An acidic protein surface poses an awkward chemical problem: a binder has to cover the nonpolar patches while compensating the carboxylates and backbone groups it takes out of water. The site here, on a YecA family protein from Roseobacteraceae, combined a short glutamate-bearing strand with flanking loops and helices. The binder was a nanobody.

Target (possibly one domain of the protein): MDQSDQELDRLNALLHALPAENMPMALSELDGYIVGVLACPEMIPPSEWLPQVWGETGEAEFPDQQSAEETVGAVMAHYNSVVEAITGSLWVEPIY

Starting nanobody: EVQLVESGGGLVQAGGSLRLSCVASGITIIDDSLAWYRQPPGNERDWVATIWGKLIMYADSVKGRFTVSRDNAKNTLYLQMNSLEPEDTATYYCWDRDYDIWGQGTLVTVSS

Folding the sequences together gives this model.
Amino acid sequence: MDQSDQELDRLNALLHALPAENMPMALSELDGYIVGVLACPEMIPPSEWLPQVWGETGEAEFPDQQSAEETVGAVMAHYNSVVEAITGSLWVEPIY
Amino acid sequence: EVQLVESGGGLVQAGGSLRLSCVASGITIIDDSLAWYRQPPGNERDWVATIWGKLIMYADSVKGRFTVSRDNAKNTLYLQMNSLEPEDTATYYCWDRDYDIWGQGTLVTVSS
Repeated sequence: MDQSDQELDRLNALLHALPAENMPMALSELDGYIVGVLACPEMIPPSEWLPQVWGETGEAEFPDQQSAEETVGAVMAHYNSVVEAITGSLWVEPIY
Repeated sequence: EVQLVESGGGLVQAGGSLRLSCVASGITIIDDSLAWYRQPPGNERDWVATIWGKLIMYADSVKGRFTVSRDNAKNTLYLQMNSLEPEDTATYYCWDRDYDIWGQGTLVTVSS
């Protein structure tokens, strides 16, 4: 299993571990949400879009700080990978 | 100089409430990742809560009892503590992750 597959599997597990009563996003919902955030003409910083991933309240509970950082980090790494995929798909080499 | 100063600690009976304040000077905290930690007597410092913009995260041990908030006009971080238990006895510290600075701490003692 390559590193990107491991990262997606880990992210999926972390999202499923969030309290279901908060209605957190599944991985497929997160993908669409990130695309929507990136399509906005104004930049939306992570401090504004991350809370919706946890669910409607924007609050989450974790056993410790390390678990909280791991989950936030996994979501941010995925956001960055979507950014790279979108820019890579639209990249056009100059013609001379 | 950049400083964080906690206040609001004291002695309270179990089941009671306290509100802690952390006033920042030398910086504006509105965009920073801010946290509360606590150090029970004889133990290591434990994470309590984090606030970063609209992102709010809590330790399981304080779920539903503690609420973190921020007043941008006063450049102040708050921790509202309800339904206090003796195991909440600790020195409480605020931390600004962006500057990696800590306050001096404020002692909370919860009596049975």

Every structure and every effect on binding here was computed, and none was measured. Numbering is sequential along each chain and follows no antibody scheme.

In the starting model, the binder's CDR2 paired with the target strand through backbone hydrogen bonds and leaned on the nearby helices, helped by framework residues Trp47, Asp60 and Lys63.

The first mutant, p.Gly53Arg, replaced a CDR2 glycine that grazed target Ser47. Relative to the starting design, it was predicted to strongly disfavor complex formation. No reliable pose emerged, perhaps because there was little room for a side chain.

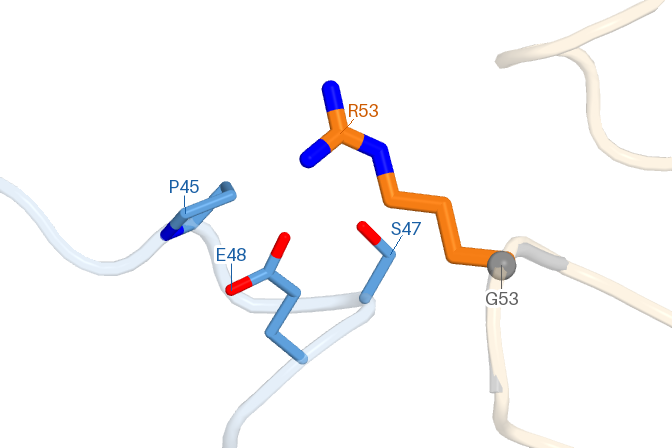
p.Gly53Arg overlaid on the earlier pose, with the old residue gray, the new one orange, and target Pro45, Ser47 and Glu48 blue. Each close-up shows one of several predicted models, with close polar atoms joined by dashes; only those that persist from model to model count as bonds in the text.

In CDR2, p.Ile56Lys changed a residue that lay against target Glu59 and shared a backbone hydrogen bond with Ala60. The modelled complex seemed more tightly bound, and this became the working design. Lysine kept both contacts and added a backbone bond to target Gly58, while binder Met57 reached target Trp54. A positive charge probably suited the acidic strand.

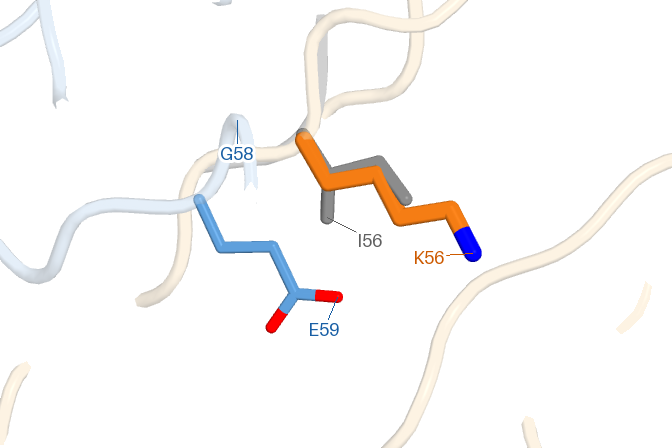
p.Ile56Lys beside target Gly58 and Glu59.

Next door, p.Met57Thr shortened a side chain that touched target Trp54, Phe62, Ala68 and Val72. Predicted binding suffered badly. Threonine retained only Phe62 and Ala68, and was presumably too short and polar to fill this hydrophobic patch.

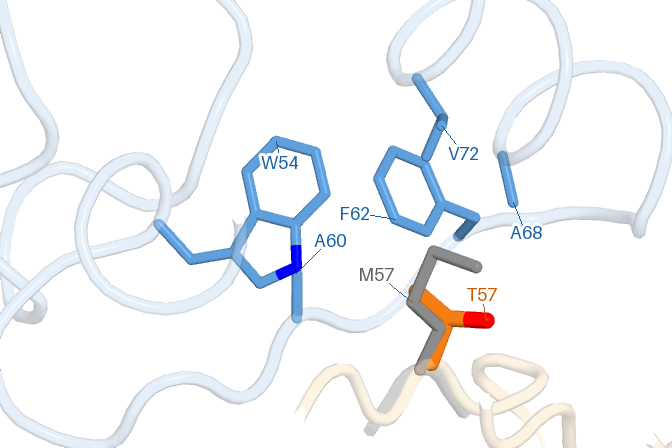
p.Met57Thr with target Trp54, Ala60, Phe62, Ala68 and Val72.

The mutation p.Gly53Phe put a ring where glycine skimmed target Ser47 and Glu48. Relative to the working design, it was computed to heavily disfavor the complex. The binder could not be placed with confidence, again suggesting crowding.

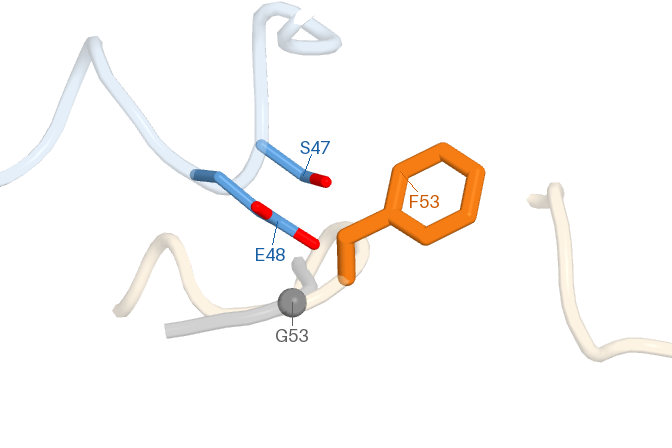
p.Gly53Phe near target Ser47 and Glu48.

With p.Tyr58Val, CDR2 exchanged a tyrosine that rested on target Glu59 and made backbone bonds to Ala60 and Phe62. The predicted complex seemed far more loosely bound. There was no dependable pose. Valine normally suits strands and can form the same backbone bonds, so the tyrosine side chain itself probably mattered.

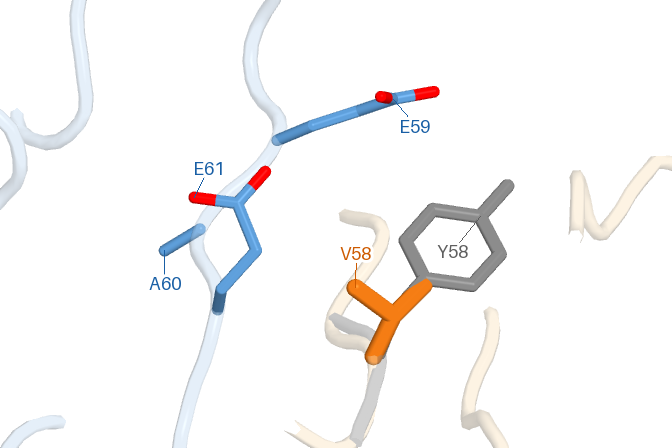
p.Tyr58Val alongside target Glu59, Ala60 and Glu61.

In p.Lys56Gln, a neutral amide replaced the lysine that contacted target Glu59 and paired with the backbone of Gly58 and Ala60. Computed binding fell sharply. The model settled on no convincing arrangement, possibly reflecting the lost charge attraction.

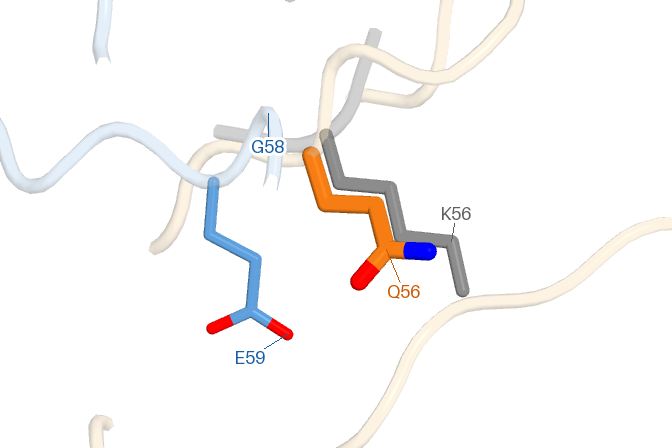
p.Lys56Gln with target Gly58 and Glu59.

The mutant p.Lys56Thr swapped that same lysine, beside target Glu59, for a short, branched residue. Against the working design, it was predicted to greatly disfavor association. Its pose was also unresolved. Charge may have contributed, but could not be the whole explanation, since the original uncharged isoleucine had supported a defined interface.

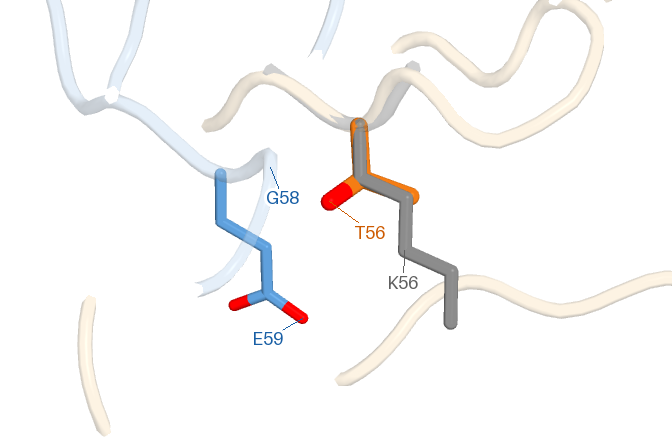
p.Lys56Thr superimposed on the earlier pose, near target Gly58 and Glu59.

At the end of CDR2, p.Ala59Ile enlarged a residue that only brushed target Phe62. The modelled complex seemed more tightly bound, and the mutation joined Lys56 in the working design. Isoleucine settled against target Pro63 and Asp64, and binder framework Tyr37 gained contact with target Gln65. The extra bulk likely covered loop surface beyond alanine's reach.

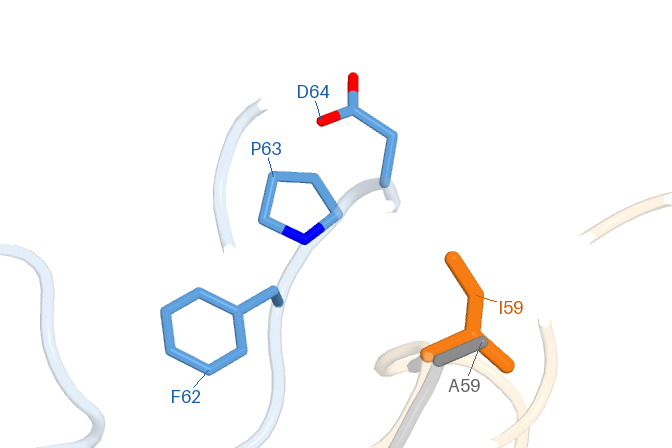
p.Ala59Ile next to target Phe62, Pro63 and Asp64.

The CDR2 mutation p.Leu55Arg introduced a charge where leucine nestled against target Leu50, Pro51 and Trp54. Expected binding suffered severely. No trustworthy pose was found. Even on an acidic target, burying arginine in a nonpolar patch was probably costly.

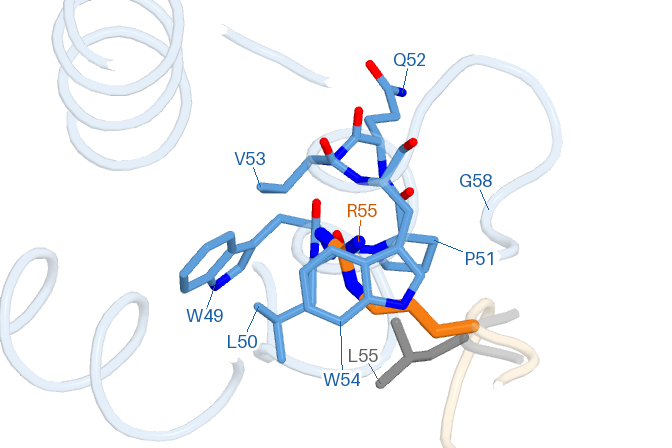
p.Leu55Arg overlaid on the earlier pose, among target residues including Leu50, Pro51 and Trp54.

With p.Leu55Thr, a smaller, polar residue replaced the leucine facing that same patch. Relative to the working design, it was predicted to disfavor complex formation. Threonine held target Pro51 and Trp54 but lost Leu50, and binder Met57 lost target Trp54 and Ala68. Binder positions 55 and 57 thus appeared to pack as a unit.

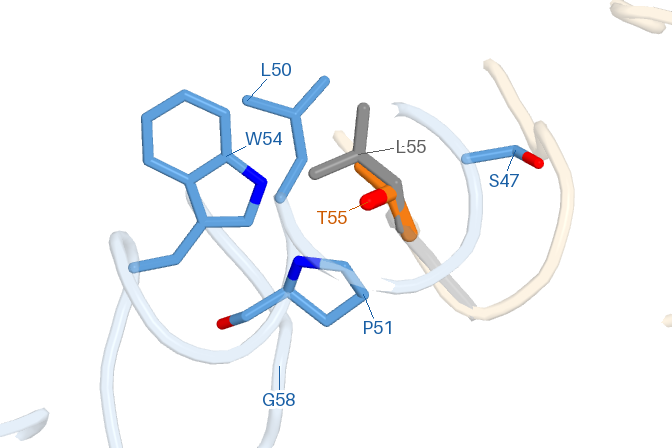
p.Leu55Thr with target Ser47, Leu50, Pro51, Trp54 and Gly58.

The mutant p.Tyr58Pro altered the backbone where tyrosine paired with target Ala60 and Phe62 and touched Glu59. The computed complex seemed much looser. It had no credible pose, plausibly because proline lacks both the aromatic ring and the amide hydrogen used in strand pairing.

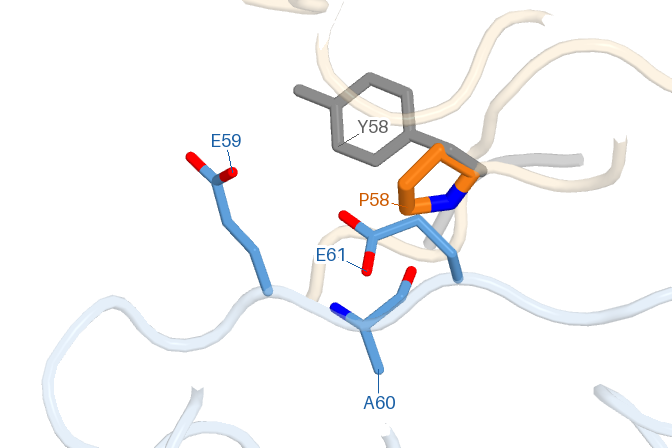
p.Tyr58Pro placed on the earlier pose, beside target Glu59, Ala60 and Glu61.

In p.Lys54Leu, a nonpolar residue replaced a CDR2 lysine lying on target Pro51. Predicted binding was essentially unaffected, and the working design kept lysine. Leucine maintained that contact and added a backbone bond to target Ser47, suggesting that charge mattered little here.

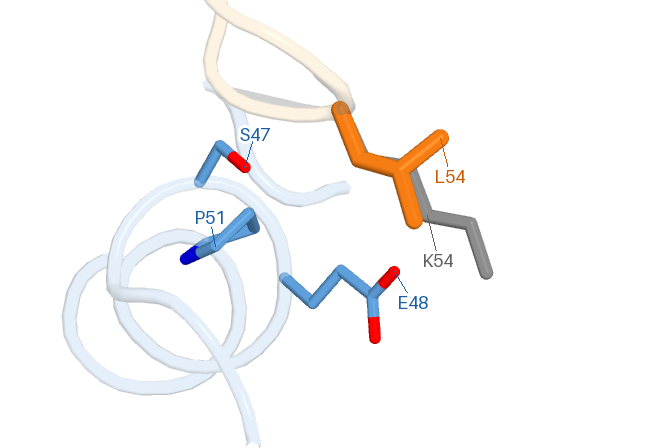
p.Lys54Leu near target Ser47, Glu48 and Pro51.

The mutation p.Gly53Ile added a branched side chain where glycine lightly touched target Ser47. Compared with the working design, it was predicted to strongly disfavor the complex. Isoleucine did rest against Ser47, so the contacts alone did not explain the drop. As with arginine and phenylalanine, the loop may have lost a shape that glycine allowed.

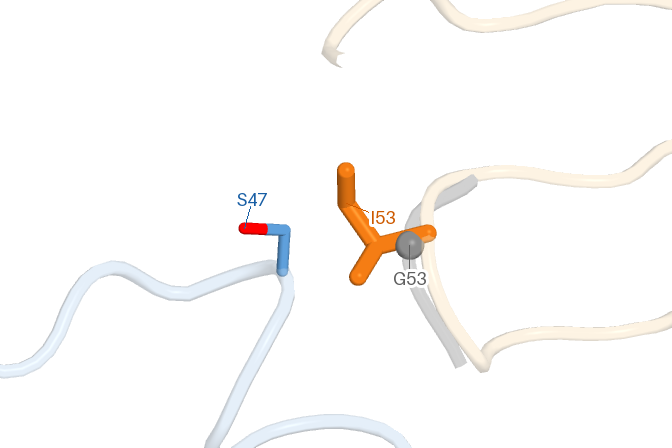
p.Gly53Ile beside target Ser47.

With p.Tyr58Trp, a larger aromatic took over from the tyrosine that met target Glu59 and bonded to Ala60 and Phe62. The modelled complex seemed more loosely bound. The backbone bonds survived, but packing shifted from target Glu59 to Glu61. Tryptophan apparently substituted better than valine or proline without matching tyrosine's fit.

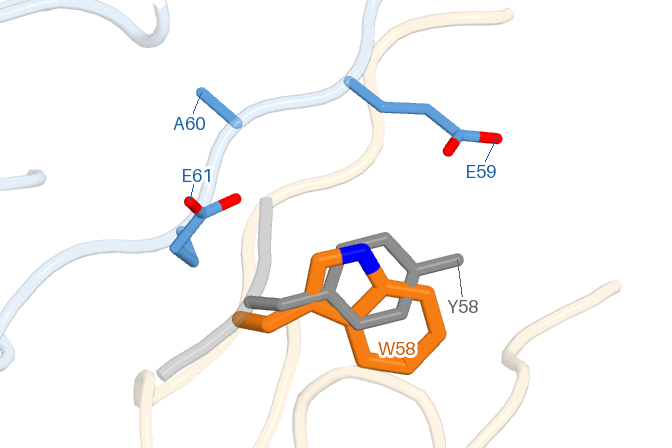
p.Tyr58Trp with target Glu59, Ala60 and Glu61.

The mutant p.Leu55Met placed an unbranched, nonpolar chain where leucine contacted target Leu50, Pro51 and Trp54. Predicted binding improved, and Met55 entered the working design. Its partners were unchanged and so did not explain the gain, though flexible methionine may have fitted them more closely.

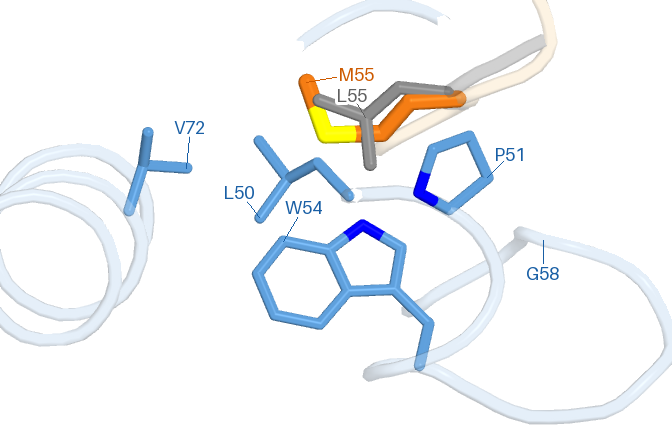
p.Leu55Met among target Leu50, Pro51, Trp54, Gly58 and Val72.

On this background, p.Met57Thr again replaced the methionine spanning target Trp54, Phe62, Ala68 and Val72. Relative to the working design, it was computed to strongly disfavor complex formation. Threonine kept only Phe62. Binder Lys56 lost its bond to target Gly58, Ile59 lost target Asp64, and Lys54 traded target Pro51 for a backbone bond to target Ser47. Met57 therefore seemed to help seat the whole loop.

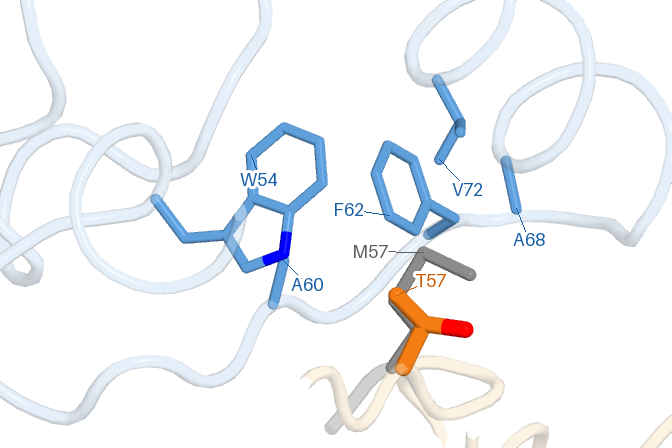
p.Met57Thr in the Met55 background, with target Trp54, Ala60, Phe62, Ala68 and Val72.

The best design overall was p.Leu55Met + p.Ile56Lys + p.Ala59Ile. It was predicted to bind far better than the start, although confidence in its modelled interface was only moderate.

Final nanobody: EVQLVESGGGLVQAGGSLRLSCVASGITIIDDSLAWYRQPPGNERDWVATIWGKMKMYIDSVKGRFTVSRDNAKNTLYLQMNSLEPEDTATYYCWDRDYDIWGQGTLVTVSS

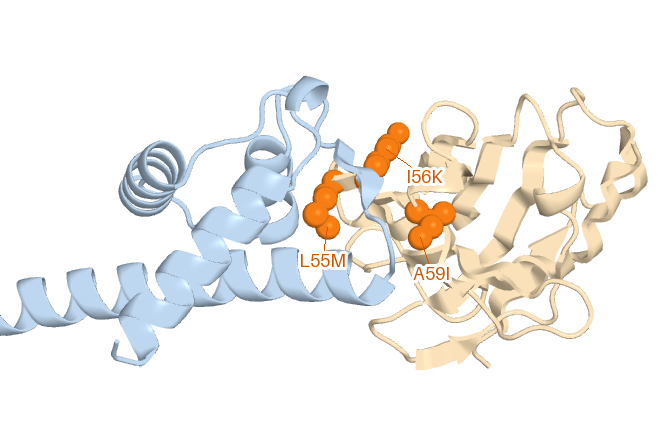
The final complex, with the target pale blue, the binder pale orange, and the side chains of p.Leu55Met + p.Ile56Lys + p.Ala59Ile as orange spheres.

Taken together, the predictions favored a binder whose positions 56, 58 and 60 paired with the target backbone at Gly58, Ala60 and Phe62. Along that stretch they preferred lysine at 56 beside target Glu59, tyrosine at 58, and isoleucine over alanine at 59 against target Pro63 and Asp64. Binder positions 55 and 57 did best with long, flexible, nonpolar methionines covering the patch around target Trp54, while 54 accepted either lysine or leucine.

Several binder residues supported the final model but were never varied. Trp52 lay on target Pro46, Ser47 and Leu50, and Trp47 on target Phe62, Asp64, Gln65 and Ala68. Tyr37 hydrogen-bonded to target Gln65, and Lys63 formed a salt bridge with target Glu21.

The predictions argued against replacing binder Gly53 with anything bulky, putting a charged or short polar residue at 55, shortening 57 to threonine, exchanging Lys56 for a neutral polar residue, or giving up the aromatic ring at 58.